# Point mutations in a minibinder against a thioredoxin-like fold protein

The target was a thioredoxin-like fold domain-containing protein from unclassified Paracoccaceae.

Target sequence: MRKLIQTTVTAVMIATAQASAAYELIMVEQQGCHYCERWKEEIGPIYPKTDVGMFAPIRMVDITNVDSTPEIAAAVVFTPTFIITDGERELTRMEGYMSEDFFWGVLEMILERETEFKATGR

Starting binder sequence: QKKKKKFEKMLKKRFKMMMKMFKKYVGVDEEKFEEIKEAAEEIFEEYYENIDEEKEKEMMNLMFEFMMKLAKDDEVDIEESAEELEEDLEELVQ

Predicted structure:
């Protein structure tokens, strides 16, 4: 009977669970912003329930607090402005809110380009 | 009539902004963008006077979907897609 004399079976479970970036979507808003209120009405209740919203949770920042928000890389001159961060720094931004379909379609494209996000469908 | 002119002016500004954002964020080449823009502008000019505040949201979505369809697939027939958009807009303004 042949015995394996030298069996180095190191069952290395290579679960290098890469710590995923903690992405966020910062919405820069201000009081009296008509299209900010439209976003909150049309998108706001749904956003946290979507794959996008779970991947990049929304965080509201008033425009007067931009200078004290370290993730925001540049001045914000337009509200609403949507800033995608990796939890530490701004990756990119989308300035403005046009329509529901525009928001979803373009945000998903941006996320697919800038992150590991995979859209499930449109 | 003064309220309607103000709304139409706002709607034109929103459409121009949508075109700027589309060019900036969707990432089609310059020639393709100009084809999309020309078709979208022609249809917008045909219908914008018949759109009110209630219908503005749907018009903007229909315009975006038209432009995105063309941007995603070079095989899409622009004239056929334009006819489909015009049919949807005709139904909207009814």
């Amino acid at each position: 009977m042949r015995k394996l004399i030298q069996t180095t079976v190191t069952a290395v479970m290579i679960a290098t669970a890469q710590a995923s970036a903690a992405y966020e979507l910062i919405m820069v808003e201000q009081q009296g912003c008509h299209y900010c209120e439209r976003w909150k009405e049309e998108i706001g209740p749904i956003y946290p329930k979507t794959d996008v919203g779970m991947f990049a949770p929304i965080r509201m920042v008033d425009i007067t607090n931009v200078d004290s928000t370290p993730e925001i890389a540049a001045a914000v001159v337009f509200t609403p402005t949507f800033i995608i961060t990796d939890g530490e720094r701004e990756l990119t931004r989308m300035e403005g809110y046009m329509s529901e379909d525009f928001f979803w379609g373009v945000l998903e494209m941006i996320l697919e380009r800038e992150t590991e996000f995979k859209a499930t469908g449109r | 009539q003064k309220k309607k002119k103000k709304f139409e002016k706002m709607l034109k500004k929103r459409f121009k902004m949508m075109m700027k954002m589309f060019k900036k964020y969707v990432g089609v080449d310059e020639e393709k963008f100009e084809e999309i823009k020309e078709a979208a502008e022609e249809i917008f000019e045909e219908y914008y006077e018949n759109i009110d505040e209630e219908k503005e949201k749907e018009m903007m979505n229909l315009m975006f979907e038209f432009m995105m369809k063309l941007a995603k697939d070079d095989e899409v027939d622009i004239e056929e897609s334009a006819e489909e958009l015009e049919e949807d807009l005709e139904e909207l303004v009814q």

All structures and effects described here were predicted by computation, and none was measured experimentally.

1. Mutating binder glutamate 56 to isoleucine and asparagine 61 to aspartate was predicted to impair binding severely, with no reliable placement on the target. In the starting design, both residues lay in helix 3: Glu56 formed a salt bridge with target Arg38, and Asn61 hydrogen-bonded to target Ser99 and the Asp101 backbone. Isoleucine cannot pair with arginine, and aspartate would put a negative charge beside Asp101. Either could have been responsible.

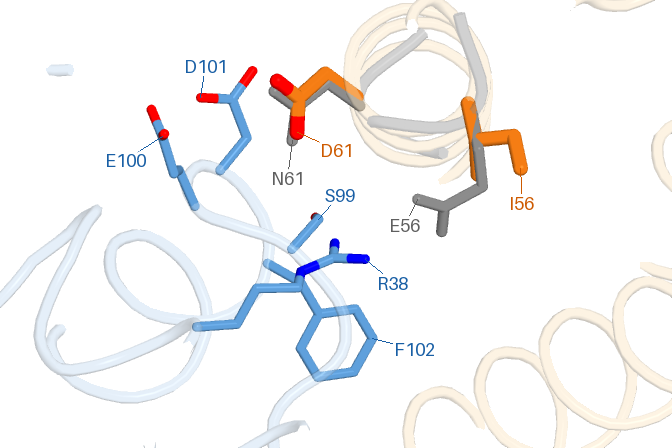
Glutamate 56 to isoleucine and asparagine 61 to aspartate, overlaid on the earlier pose, with old side chains in gray, new ones in orange and target residues, including Arg38, Ser99 and Asp101, in blue. Only one of the repeated predictions is pictured each time, with dashes for its possible hydrogen bonds; some don't hold up in repeat predictions, and the text doesn't count them.

2. With valine 26 changed to leucine, the binder was predicted to bind far more weakly than the starting design. Val26, in the loop after helix 1, had rested against target Met109. Leucine is also hydrophobic but reaches farther, so it may have fitted poorly, although the model was too uncertain about the complex to show a cause.

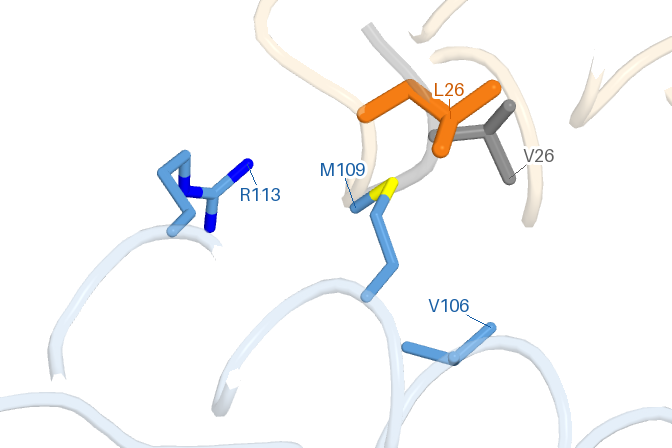
Valine 26 to leucine, with target Val106, Met109 and Arg113.

3. Methionine 10 to tyrosine, together with glutamate 56 to tryptophan, was predicted to impair binding greatly. Met10, in helix 1, had only grazed target Tyr35, whereas Glu56 had paired with target Arg38. The mutations removed that charge pair and added bulky rings, but no dependable binding mode emerged, and their separate effects remained unknown.

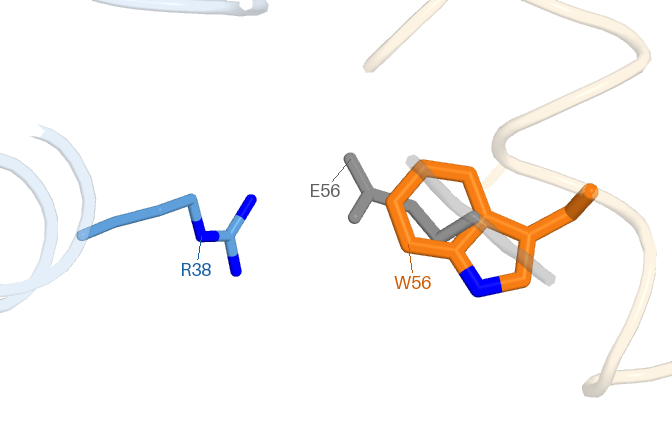
Glutamate 56 to tryptophan, with target Arg38.

4. Changing arginine 14 to phenylalanine gave a variant predicted to bind much more weakly, with no well-defined position on the target. From helix 1, Arg14 had lain against target Tyr35 and Met98 and hydrogen-bonded to Tyr35 and the backbone of Tyr97 and Met98. Phenylalanine removed a positive charge near target Arg38, but its ring can make none of those hydrogen bonds, suggesting that this site needed a polar group.

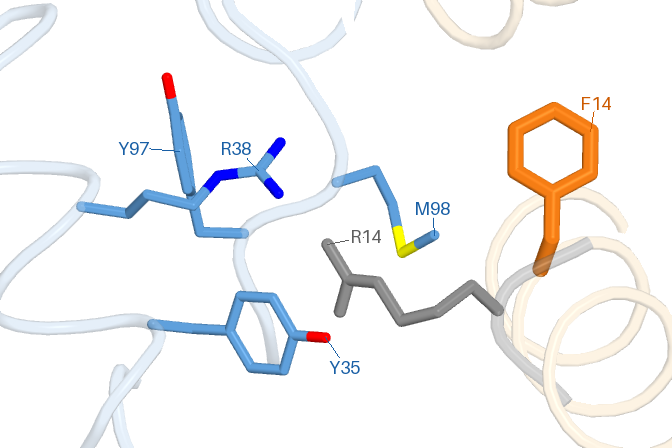
Arginine 14 to phenylalanine, overlaid on the earlier pose, with target Tyr35, Arg38, Tyr97 and Met98.

5. The combination of arginine 14 to methionine and asparagine 61 to arginine was predicted to impair binding sharply, and the complex could not be modelled with confidence. Methionine is flexible like arginine but cannot donate hydrogen bonds to the target's Tyr97 and Met98 backbone. Arginine at 61 might complement target Asp101 in charge, yet is much longer than the asparagine that had fitted there. The starting design remained the running best.

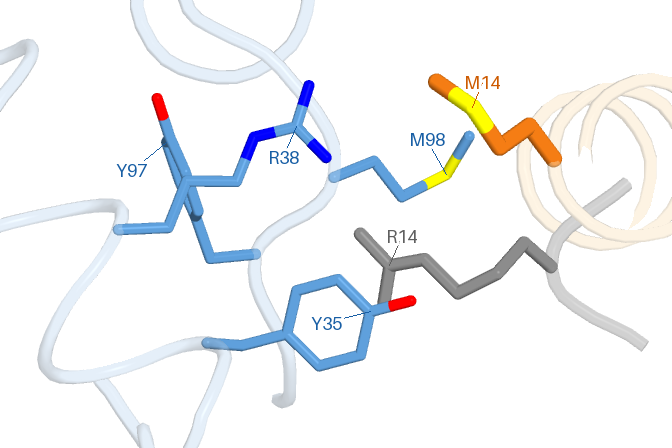
Arginine 14 to methionine, with target Tyr35, Arg38, Tyr97 and Met98.

6. A variant carrying arginine 14 to glutamine and methionine 21 to glutamine was predicted to bind more tightly and became the running best. Gln14 kept the packing on target Tyr35 and the hydrogen bond to the Tyr97 backbone, giving up arginine's other contacts but also its charge near Arg38. In helix 1, Met21 had lain across target Glu95, Gly96, Met98 and Phe102; Gln21 kept most of this packing and added a hydrogen bond to the backbone of Glu95, in a target strand. Elsewhere, binder Met10 settled against target His34 and Tyr35, while binder Lys24 and Tyr25 lost their polar links to Glu95. Neutral amides appeared to suit the exposed target backbone, though neither mutation could be credited alone.

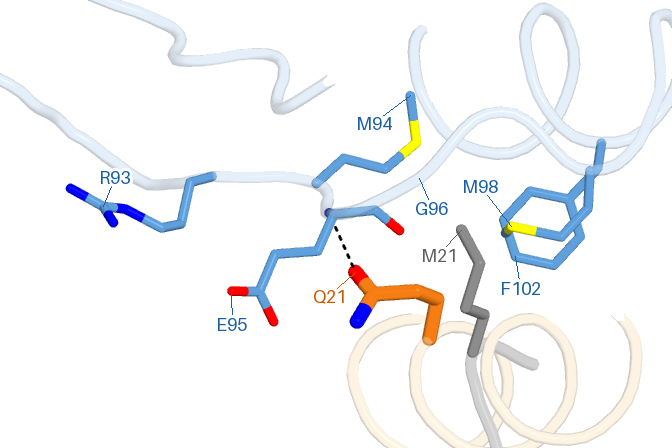
Methionine 21 to glutamine, with target Glu95, Gly96, Met98 and Phe102.

7. Lysine 20 to methionine with glutamine 21 to tyrosine was predicted to impair binding heavily relative to the running best. Lys20 had formed a salt bridge with target Glu95, and Gln21 had hydrogen-bonded to the backbone of the same residue. Methionine lacks the charge, and tyrosine may have been too bulky for the space beside target Met98 and Phe102. No trustworthy arrangement was obtained to distinguish these explanations.

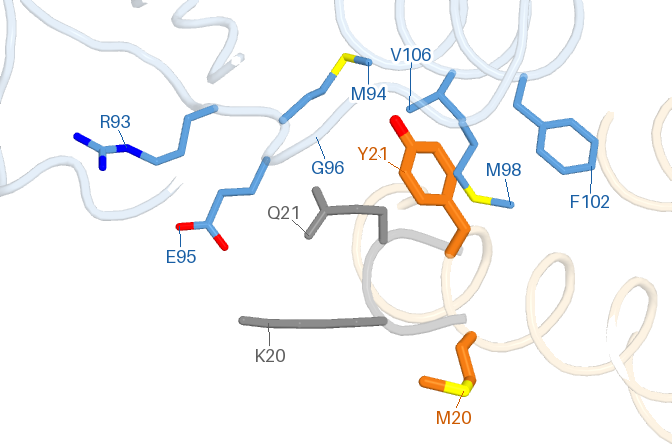
Lysine 20 to methionine and glutamine 21 to tyrosine, with target Glu95, Met98 and Phe102.

8. On its own, tyrosine 25 to leucine was predicted to improve binding, and it was carried forward with both glutamines in the new running best. Tyr25, at the end of helix 1, had hydrogen-bonded to target Thr92 and the Arg93 backbone while contacting Arg93, Met94, Val106 and Ile110. Leu25 kept the hydrophobic contacts with Met94, Val106 and Ile110, and its backbone hydrogen-bonded to target Arg113. Binder Gln21 gained a hydrogen bond to the Glu95 side chain as Lys20 lost its salt bridge there. The tyrosine hydroxyl was thus dispensable, and a nonpolar side chain probably suited this patch better.

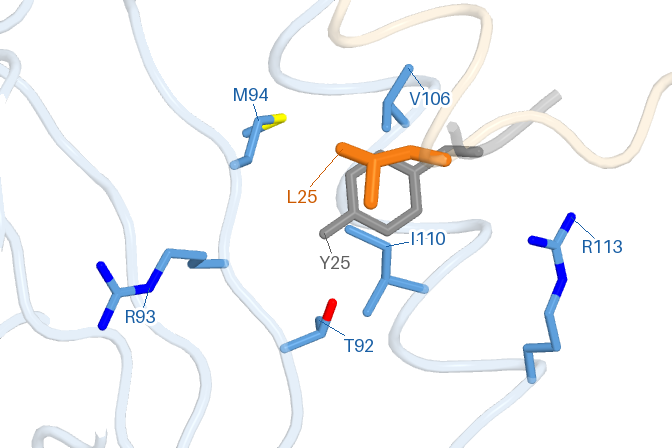
Tyrosine 25 to leucine, with target Thr92, Arg93, Met94, Val106, Ile110 and Arg113.

9. Much weaker binding was predicted for glutamate 56 to proline combined with lysine 57 to glutamate. In the running best, Glu56 had engaged target Tyr35 and Arg38, and Lys57 had formed a salt bridge with target Glu100. The variant docked differently, with Pro56 against target Phe102, Val106 and Met109, and Glu57 by Thr92, Ile110 and Arg113. Proline tends to disrupt helices, and glutamate at 57 would repel Glu100, so either may have disfavored the original arrangement.

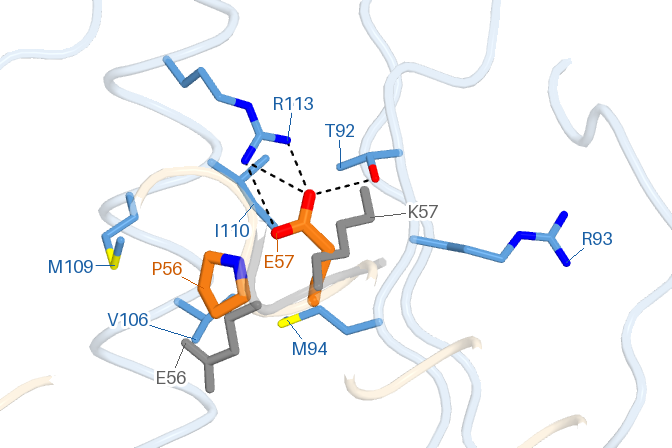
Glutamate 56 to proline and lysine 57 to glutamate, with the old binder overlaid on the new pose and target Thr92, Val106, Met109, Ile110 and Arg113 shown.

10. Changing phenylalanine 22 to valine and phenylalanine 64 to valine was predicted to impair binding. The two rings, from helices 1 and 3, had both pressed on target Phe102, and Phe64 had also reached Asp101 and Val106. Val22 scarcely reached Phe102, and Val64 retained only that partner. Binder Met68 gained contact with Phe102, but Met18 lost it, and Gln21 lost contacts with Glu95 and Met98. The smaller side chains probably left this hydrophobic surface underpacked.

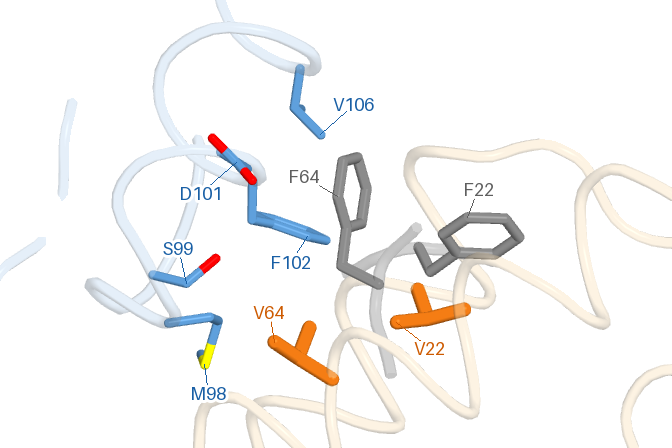
Phenylalanine 22 to valine and phenylalanine 64 to valine, with target Asp101, Phe102 and Val106.

11. Glutamate 65 to glutamine left predicted binding essentially unchanged and was not kept. Glu65, in helix 3, had lain against target Asp101, bringing like charges together. Gln65 replaced this apparent mismatch with a hydrogen bond to Asp101. The contacts did not explain why no benefit followed, although solvent may have screened the original repulsion.

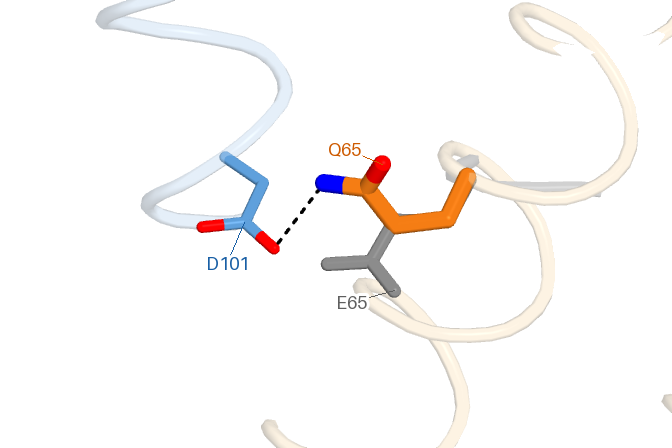
Glutamate 65 to glutamine, with target Asp101.

12. The variant with phenylalanine 22 to leucine and asparagine 61 to glutamine was predicted to bind far more weakly. Leu22 lost target Phe102 and only brushed Val106. Gln61 still hydrogen-bonded to target Asp101, but no longer made asparagine's bonds to Ser99 and the Asp101 backbone. Despite some new contacts, helix 1 also lost the hydrogen bonds from Gln14 to the target's Tyr97 backbone and from Gln21 to the Glu95 side chain. Both mutations preserved chemical class, suggesting that shape or length mattered at one site or both.

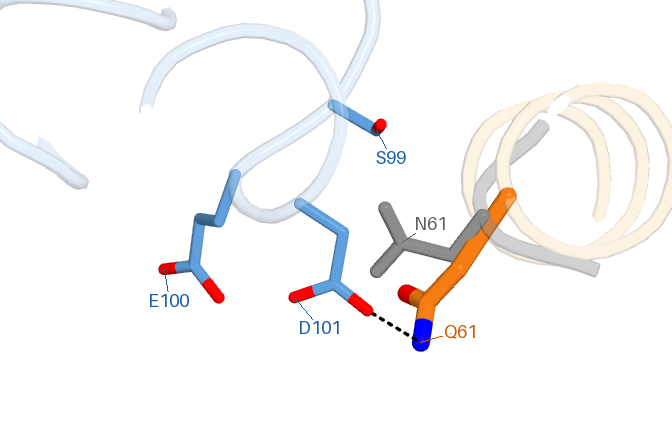
Asparagine 61 to glutamine, with target Ser99, Glu100 and Asp101.

13. The single mutation glutamine 21 to valine was predicted to impair binding drastically. Gln21 had hydrogen-bonded to the backbone and side chain of target Glu95 while resting on Glu95, Met98 and Phe102. Val21 touched only Phe102, and binder Lys24 lost its hydrogen bond to the target's Arg93 backbone. A short, branched, nonpolar residue apparently could not span the gap to the target strand.

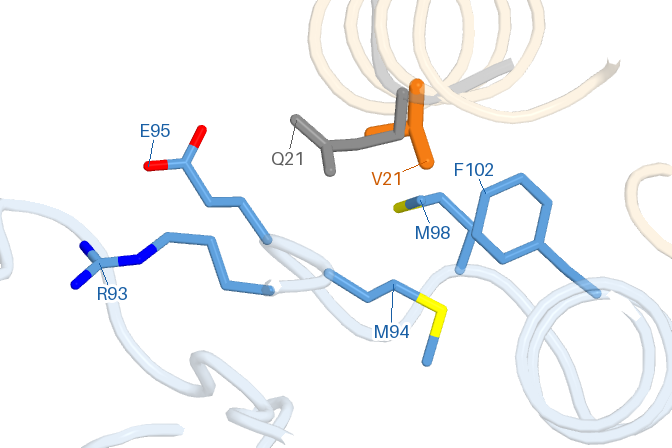
Glutamine 21 to valine, with target Arg93, Glu95, Met98 and Phe102.

14. Glutamine 21 to serine plus leucine 25 to methionine was predicted to make the binder bind much more weakly. Ser21 kept the hydrogen bond to the target's Glu95 backbone and the contact with Phe102, but lost the Glu95 side chain and Met98. Met25 retained target Val106, Ile110 and Arg113 but not Met94, and binder Met17 also parted from Met98. The backbone bond from position 21 was therefore not enough in this variant, and lost packing at either position may have contributed.

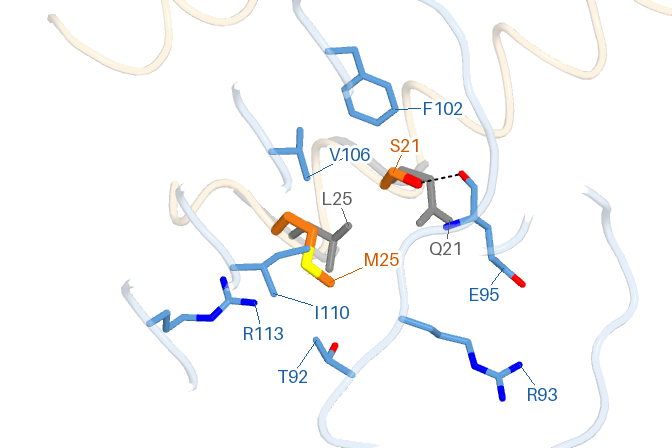
Glutamine 21 to serine and leucine 25 to methionine, with target Glu95, Phe102, Val106, Ile110 and Arg113.

15. For glutamate 65 to leucine, binding was predicted to stay about the same, and the running best was retained. Leu65 lay against target Asp101 as glutamate had, without the like charge. Since acidic, neutral polar and hydrophobic side chains all fared similarly, this position probably contributed little.

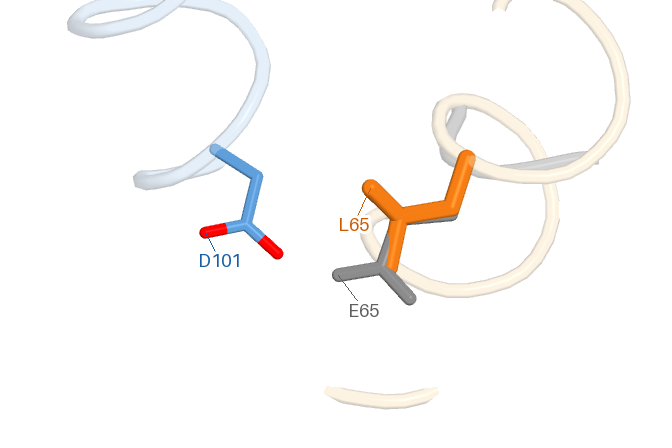
Glutamate 65 to leucine, with target Asp101.

16. Leucine 25 to phenylalanine with glutamate 53 to aspartate was predicted to make no appreciable difference to binding, and neither was kept. Phe25 preserved leucine's contacts and added target Arg93. In helix 3, Glu53 had made no consistent contact, whereas Asp53 hydrogen-bonded to target His34 and formed a salt bridge and a backbone hydrogen bond with Arg38. Binder Lys20 regained its salt bridge with target Glu95, while Gln21 lost its bond to that side chain. These gains and losses may have offset each other.

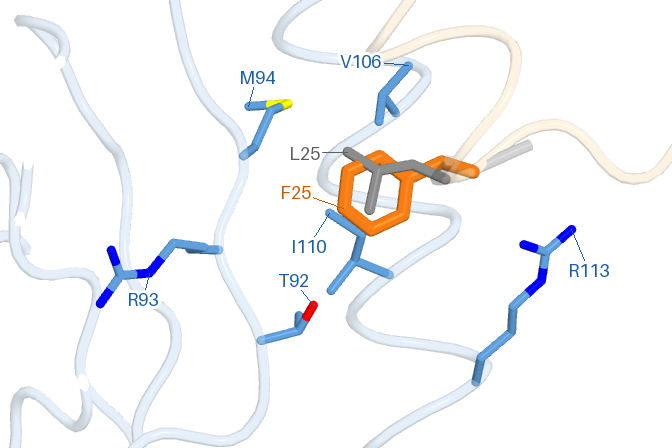
Leucine 25 to phenylalanine, with target Arg93, Met94, Val106, Ile110 and Arg113.

The best design overall was variant 8, carrying arginine 14 to glutamine, methionine 21 to glutamine and tyrosine 25 to leucine. It was predicted to bind far more tightly than the starting design, through a confidently modelled interface.

Final binder sequence: QKKKKKFEKMLKKQFKMMMKQFKKLVGVDEEKFEEIKEAAEEIFEEYYENIDEEKEKEMMNLMFEFMMKLAKDDEVDIEESAEELEEDLEELVQ

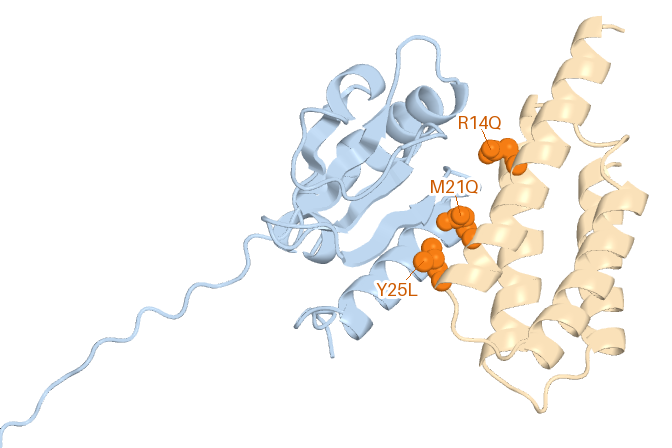
The final complex, with the target in pale blue, the binder in pale orange and side chains that differ from the start as orange spheres.

For this target, the predictions favored hydrophobic packing bordered by well-placed polar groups. Binder Met17, Met18, Phe22, Met60 and Phe64 covered the surface around target Met98 and Phe102, while Val26 and Met68 met Met109. Position 25 favored a nonpolar side chain against target Met94, Val106 and Ile110, with leucine preferred to tyrosine and phenylalanine apparently tolerated. Glutamines at 14 and 21 suited the target backbone at Tyr97 and Glu95, providing both reach and hydrogen bonding. On helix 3, the predictions favored keeping acidic Glu56 opposite target Arg38, basic Lys57 opposite Glu100 and the short amide of Asn61 at Ser99 and Asp101, although these were only changed alongside other mutations. Position 65 was permissive.

The clearest things to avoid, each predicted to impair binding on its own, were phenylalanine at 14, valine at 21 and leucine at 26. Paired mutations also argued, less directly, against methionine at 14, serine or tyrosine at 21, and smaller residues in place of the phenylalanines at 22 and 64.